Interviewer: What chemical problem does this site on the endoribonuclease YbeY pose?

Designer: It mixes exposed nonpolar side chains with acidic ones, so a binder must cover greasy patches without burying unpaired charges. Our minibinder's structures and binding outcomes are all computational estimates, with no measurements behind them.

Interviewer: The target sequence is: MSIELDIQQAELLSDWSLTNVVQQMLDDLLQQLQAEQTYVCAVCLVDEATSAEMNNQYRHKQGATNILSFPYEAMPGVETNLLGDLIICAEVVLAEASAQNKTLEQHMSHLLVHGVLHLLGYDHVTDEQAEIMEQLEIATLAKAGFPNPYLQIDH

The starting binder is: GAEETRAFMRELFEAFGERESLDKSLAAFDLLTPEQQREVGELVAVYNAEVMARYRAGDGSAPALFEQFMIPLDILLIKLLGRNRARARRRARR

The predicted pose of the binder on its target:
């Protein structure tokens, strides 16, 4: 079982690329969650203006955000392996990685796990939902050698 | 064709009062190649048929289905325009 990532506008985040480690991490997540097929997911890197417009239009929030997840909802009678689309704001991700003293790969890997879990139907509206989702993110990242993204570093 | 797709987009967006979104989508659509416009046209035609049938019947699900159309249209336009910019950059490096 695997997930095929279709990276769009990669030049907006030129210091990042999908590595074999991160690809395997996402495939292992889908296998752990008993995904029965290979999925396709678009990862569209966008600028702040595009992120802000979509965040406002579809989430009713002002400003750009790091990631928006849009699960695919099939039309009746249409079969697809399309999981959905992730819209990632390059400028916000760069600023967040810098502010949190994370490498770009650490931060992007976390956002990809987070986004894929959203496309699979996980949510964090309640405290209980958030704990379940965060535990999956932490475990998935740890197996790939990435640190816990929710730990604060004193400097 | 492309003119039919524009007419479907106008019909859909005007039915739900989304004039600003229509203008943005048409502007993006007009920057696409004929092959890319055909791909968008296939998406638009499916949603036009399903949404407008419900809208004309007074079916309460029509607004929700229209919103389900806007999201994949926006994303497809972003993808296709992004591919065009990437192609242009590769040519410019020569």
């Amino acid at each position: 079982m695997s997930i095929e990532l279709d990276i769009q506008q990669a030049e907006l985040l030129s210091d990042w690329s999908l590595t074999n480690v991160v690809q395997q991490m996402l495939d292992d997540l889908l296998q752990q969650l008993q995904a029965e097929q290979t999925y396709v997911c678009a990862v569209c890197l966008v600028d702040e203006a595009t992120s802000a417009e979509m965040n406002n239009q579809y989430r009713h929030k002002q400003g750009a955000t790091n990631i928006l997840s849009f699960p695919y909802e099939a039309m009746p009678g249409v079969e697809t392996n399309l999981l959905g689309d992730l819209i990632i704001c390059a400028e916000v991700v760069l600023a967040e990685a810098s502010a949190q003293n994370k490498t770009l790969e650490q931060h992007m890997s976390h956002l990809l796990v987070h986004g894929v879990l959203h496309l699979l139907g996980y949510d964090h509206v309640t405290d209980e939902q958030a704990e379940i989702m965060e535990q999956l993110e932490i475990a998935t990242l740890a197996k790939a050698g990435f640190p816990n993204p929710y730990l604060q570093i004193d400097h | 064709g492309a003119e039919e797709t524009r007419a479907f987009m106008r019909e859909l967006f005007e039915a739900f009062g989304e004039r600003e979104s229509l203008d943005k989508s048409l502007a993006a659509f007009d920057l696409l190649t004929p092959e890319q416009q055909r791909e968008v046209g296939e998406l638009v035609a499916v949603y036009n048929a399903e949404v407008m049938a419900r809208y004309r019947a007074g079916d309460g699900s029509a607004p929700a289905l229209f919103e389900q159309f806007m999201i994949p249209l926006d994303i497809l336009l972003i993808k296709l325009l992004g591919r065009n910019r990437a192609r242009a950059r590769r040519r410019a490096r020569r």

What happens with the binder edits E18→Q, V46→L, A49→P and R91→E?

Designer: Binder V46 rests on target M75, E18 grazes target Q57, and the others make no lasting contact. The mutant is predicted to improve binding and becomes the current lead. Its contacts look similar. Leucine may cover M75 better, but no edit can be credited alone.

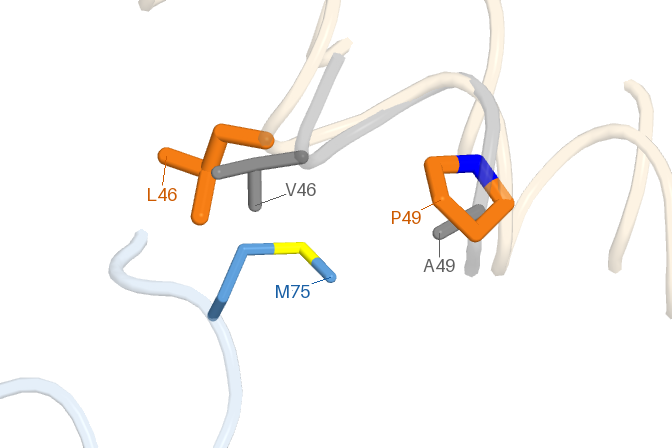
V46→L and A49→P with target M75, showing old side chains in gray, new ones in orange and target residues in blue. Only one of the repeated predictions is pictured each time, with dashes for its possible hydrogen bonds; the discussion ignores those that don't recur across predictions.

Interviewer: What about I71→P, in the binder's fourth helix?

Designer: I71 lies against target Y58 and F70. Predicted binding is essentially unchanged, so isoleucine stays. Proline meets the same rings, suggesting that another nonpolar shape can serve here.

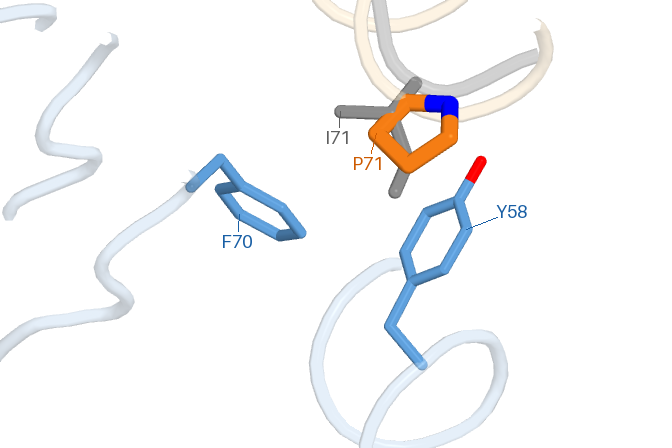
I71→P with target Y58 and F70.

Interviewer: And V40→I, N48→R, K79→Q and R83→Q together?

Designer: K79 contacts target Q8 and C44, R83 brushes Q8, and the others lack steady partners. The set is computed to be unfavorable and is dropped. Q79 keeps only Q8, and Q83 disengages. Removing positive charges near target acids may contribute.

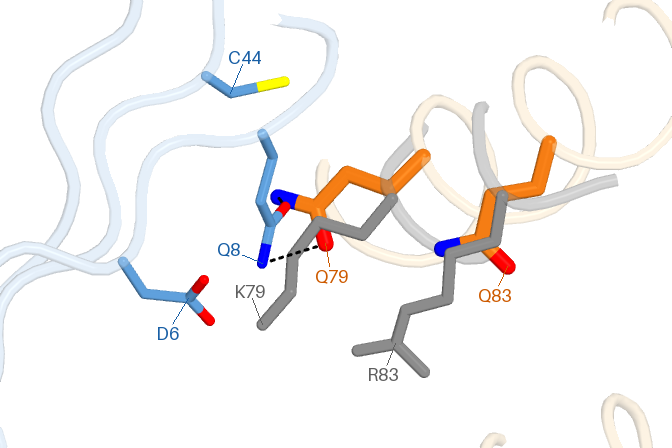
K79→Q and R83→Q with target D6, Q8 and C44.

Interviewer: How does S21→M fare, in the second helix?

Designer: S21 just reaches target Q57. The edit is computed to be neutral and is not kept. Methionine leans more fully on Q57, apparently gaining little from that polar partner.

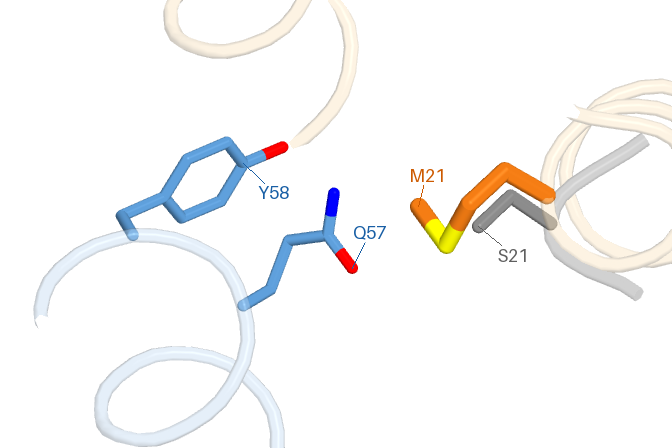
S21→M with target Q57 and Y58.

Interviewer: And Y55→R, in the third helix?

Designer: Y55 has no stable contact with the target. Predicted binding holds level, and tyrosine stays. Arginine finds no partner either, which probably explains the indifference.

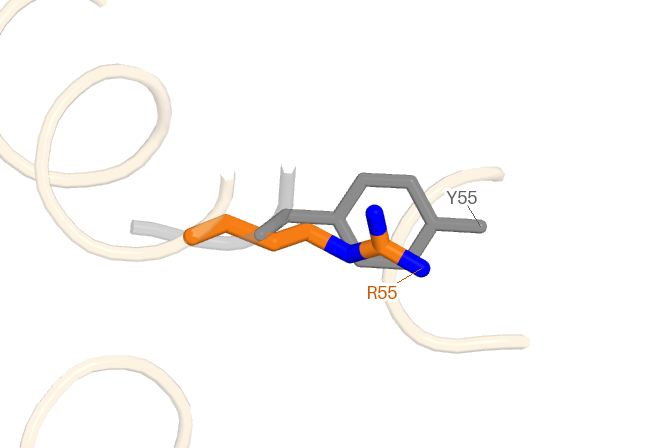
Y55→R, with no target residue close enough to draw.

Interviewer: What comes of pairing Y47→A with I71→V?

Designer: Y47 covers target M75, while I71 meets target Y58 and F70. This mutant is predicted to diminish binding sharply and is discarded. Valine retains both rings, but alanine hardly reaches M75. That points toward the lost tyrosine, although valine may share the blame.

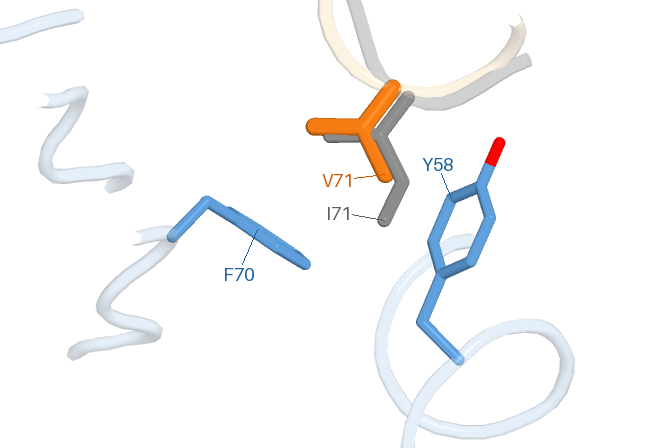
I71→V with target Y58 and F70.

Interviewer: What does L65→N do?

Designer: L65, in the fourth helix, skims target M75. The edit is predicted to impair binding, so leucine remains. Asparagine makes no steady contact, and binder Y47 and E50 both lose M75. Leucine may help hold that cluster together.

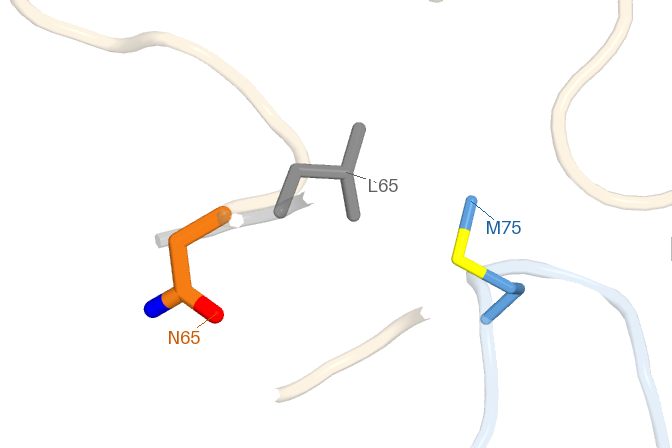
L65→N with target M75.

Interviewer: And P72→R, further along that helix?

Designer: P72 has no regular target partner. The edit is predicted to boost binding greatly, making this mutant the current lead. R72 settles against target L82. Binder L46, L65 and Q68 gain contacts with target V78, M75 and Y72, respectively, though K79 loses target C44. Removing proline may relax the helix, while arginine adds reach and a charge suited to this acidic surface.

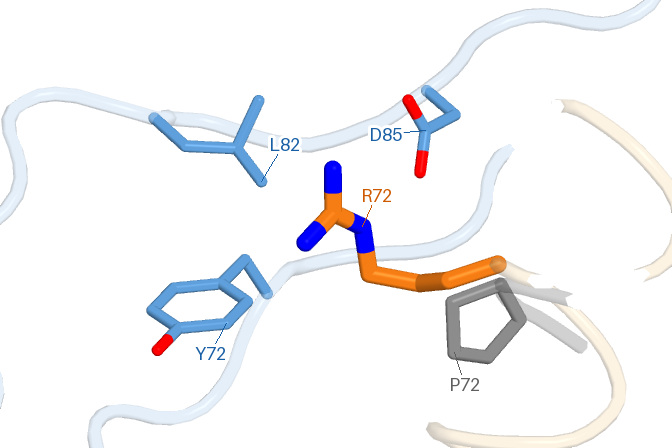
P72→R with target Y72, L82 and D85.

Interviewer: How about Q68→L with I71→Q?

Designer: Q68 touches target Y72 and hydrogen-bonds to the backbone of target E73; I71 sits against target Y58 and F70. The pair is computed to be unfavorable and is set aside. L68 touches E73 without that bond, while Q71 keeps both rings and adds a backbone hydrogen bond with Y58. Contacts with target V78 and L82 disappear, as does binder S21's bond to target Q57. The lost E73 bond or a polar group among the rings could be responsible.

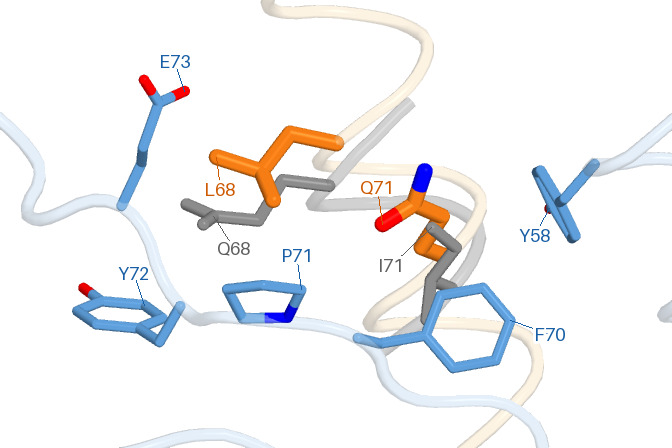
Q68→L and I71→Q with target Y58, F70, Y72 and E73.

Interviewer: And M70→L with I75→V?

Designer: M70 contacts target Y58, and I75 contacts target D85 and I87. Predicted binding scarcely moves, and neither edit is adopted. Leucine keeps Y58, while valine keeps D85 but loses I87. Conservative nonpolar swaps seem tolerated.

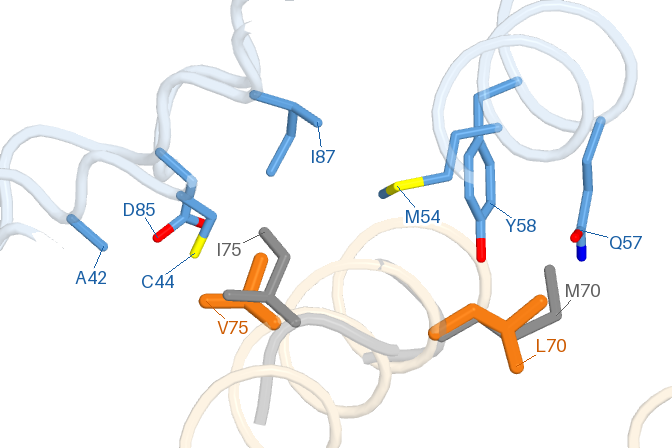
M70→L and I75→V with target residues including Y58, D85 and I87.

Interviewer: What follows from Q68→K, D74→F, I75→Y and R85→N?

Designer: Binder Q68, D74 and R85 hydrogen-bond to target E73, Y58 and Q9, respectively, and I75 adjoins target D85 and I87. The combination is predicted to impair binding severely and is rejected. No reliable bound arrangement emerges, so contacts cannot explain it. Neighboring aromatic rings might crowd the interface.

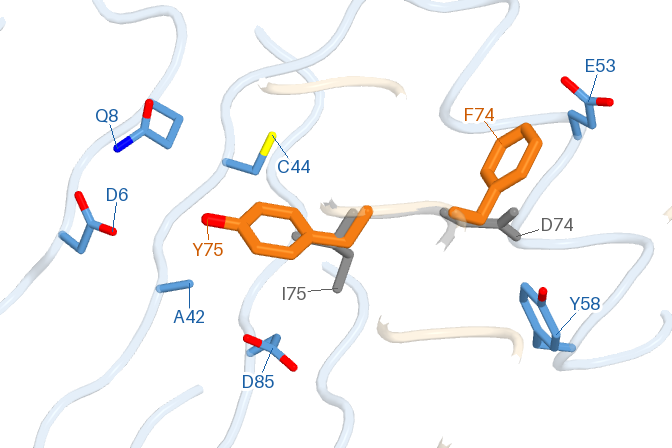
D74→F and I75→Y laid onto the current lead's pose, with target residues including C44, Y58 and D85.

Interviewer: What about A86→R?

Designer: A86 lightly touches target E11. Computed binding is much the same, so alanine stays. Arginine forms a salt bridge with E11, and binder E50 gains target P76. The cost of pulling charges from water may offset the bridge.

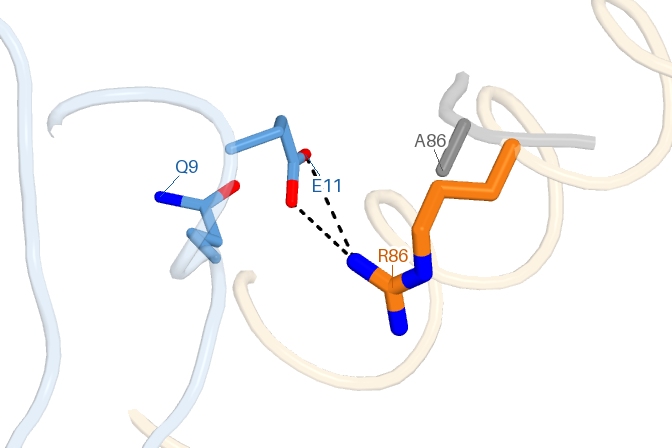
A86→R with target Q9 and E11.

Interviewer: And I75→Q?

Designer: I75 lies against target D85 and I87. The edit is computed to be strongly unfavorable and is dropped. Glutamine loses I87, binder I78 loses target C44, and R89 loses its salt bridge to target E11, despite gains at target Y72 and P76. Valine also loses I87 without a clear penalty, so burying a polar amide is the likelier problem.

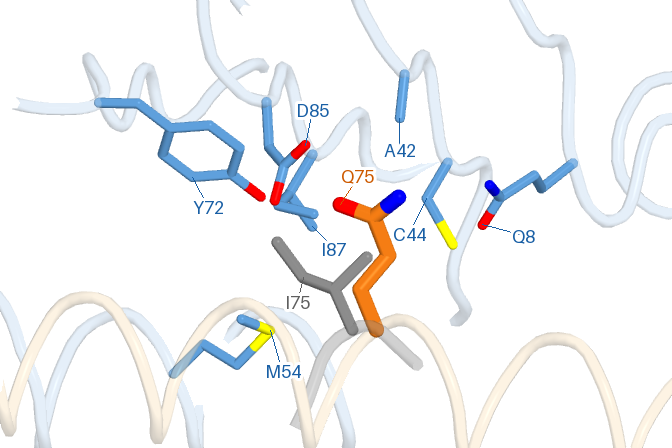
I75→Q with target residues including A42, C44, D85 and I87.

Interviewer: How do E50→D and Q68→R fare?

Designer: E50 contacts target M75, and Q68 engages target Y72 and the E73 backbone. The prediction is about even, leaving the current lead in place. D50 retains M75, and R68 keeps the backbone bond while adding a salt bridge to E73. Losses elsewhere, including binder K79's bridge to target D6, may cancel the gain.

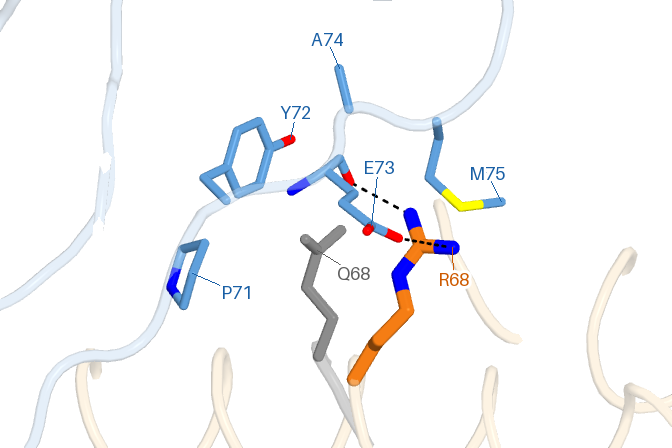
Q68→R with target residues P71 through M75.

Interviewer: What about D74→F with R83→Q?

Designer: D74 hydrogen-bonds to target Y58, and R83 to target Q8. This mutant is predicted to boost binding and becomes the current lead. F74 nestles against target V46, T50 and M54, while Q83 has no steady partner. Binder Q18, E50 and I71 gain contacts, though R89 loses its bridge to target E11. Covering a largely nonpolar patch plausibly helps, but neither edit is isolated. Both also occur in mutants predicted to impair binding, so context matters.

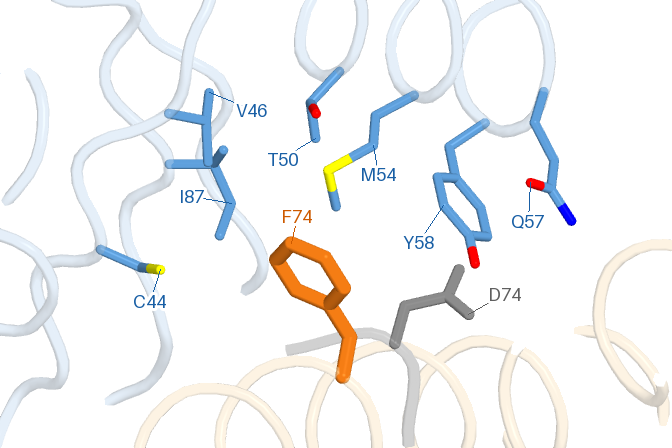
D74→F with target residues including V46, T50, M54 and Y58.

Interviewer: And Y47→R?

Designer: Y47 rests on target M75. The edit is predicted to diminish binding, so tyrosine stays. Arginine reaches M75 and target Y72, but binder L65 loses M75. An aromatic ring probably suits this methionine better than a charged chain does.

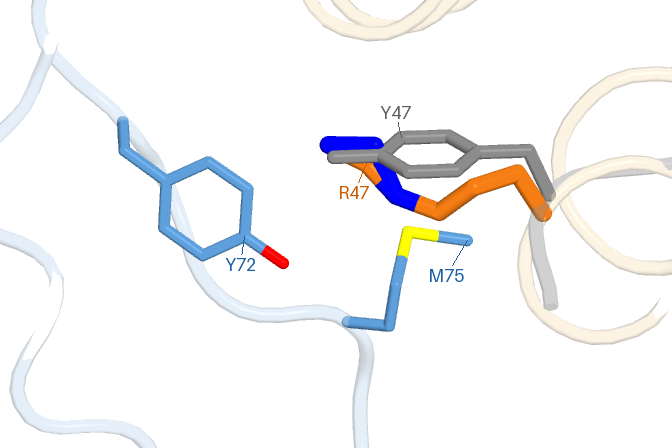
Y47→R with target Y72 and M75.

Interviewer: Which design comes out best overall?

Designer: The one carrying E18→Q, V46→L, A49→P, P72→R, D74→F, R83→Q and R91→E. It is predicted to improve binding greatly over the start, with a confidently modelled interface.

Its sequence is: GAEETRAFMRELFEAFGQRESLDKSLAAFDLLTPEQQREVGELVALYNPEVMARYRAGDGSAPALFEQFMIRLFILLIKLLGQNRARARREARR

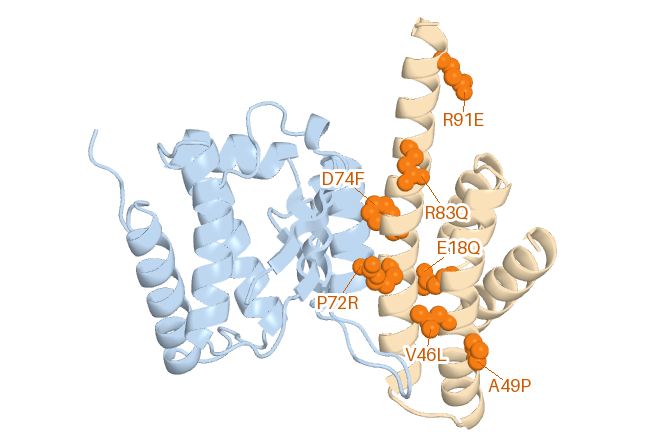
The whole final complex, with the target pale blue, the binder pale orange and side chains that differ from the start as orange spheres.

Interviewer: So what does this target want from a binder?

Designer: The predictions favor a largely nonpolar face on the fourth helix: M70 and I71 against target Y58, F74 over target V46 and M54, and an aliphatic residue at 75 beside target I87. Arginine is much preferred to proline at 72, where it ends up touching target L82 and forming a salt bridge with target D85.

They also favor binder L46, an aromatic Y47 and a nonpolar L65 around target M75. Less certainly, position 68 should donate a hydrogen bond to the target's E73 backbone, and 79 should stay positive near target D6. Avoid polar amides at 65 and 75, and arginine or probably alanine at 47. Extra salt bridges at the rim bring little predicted benefit.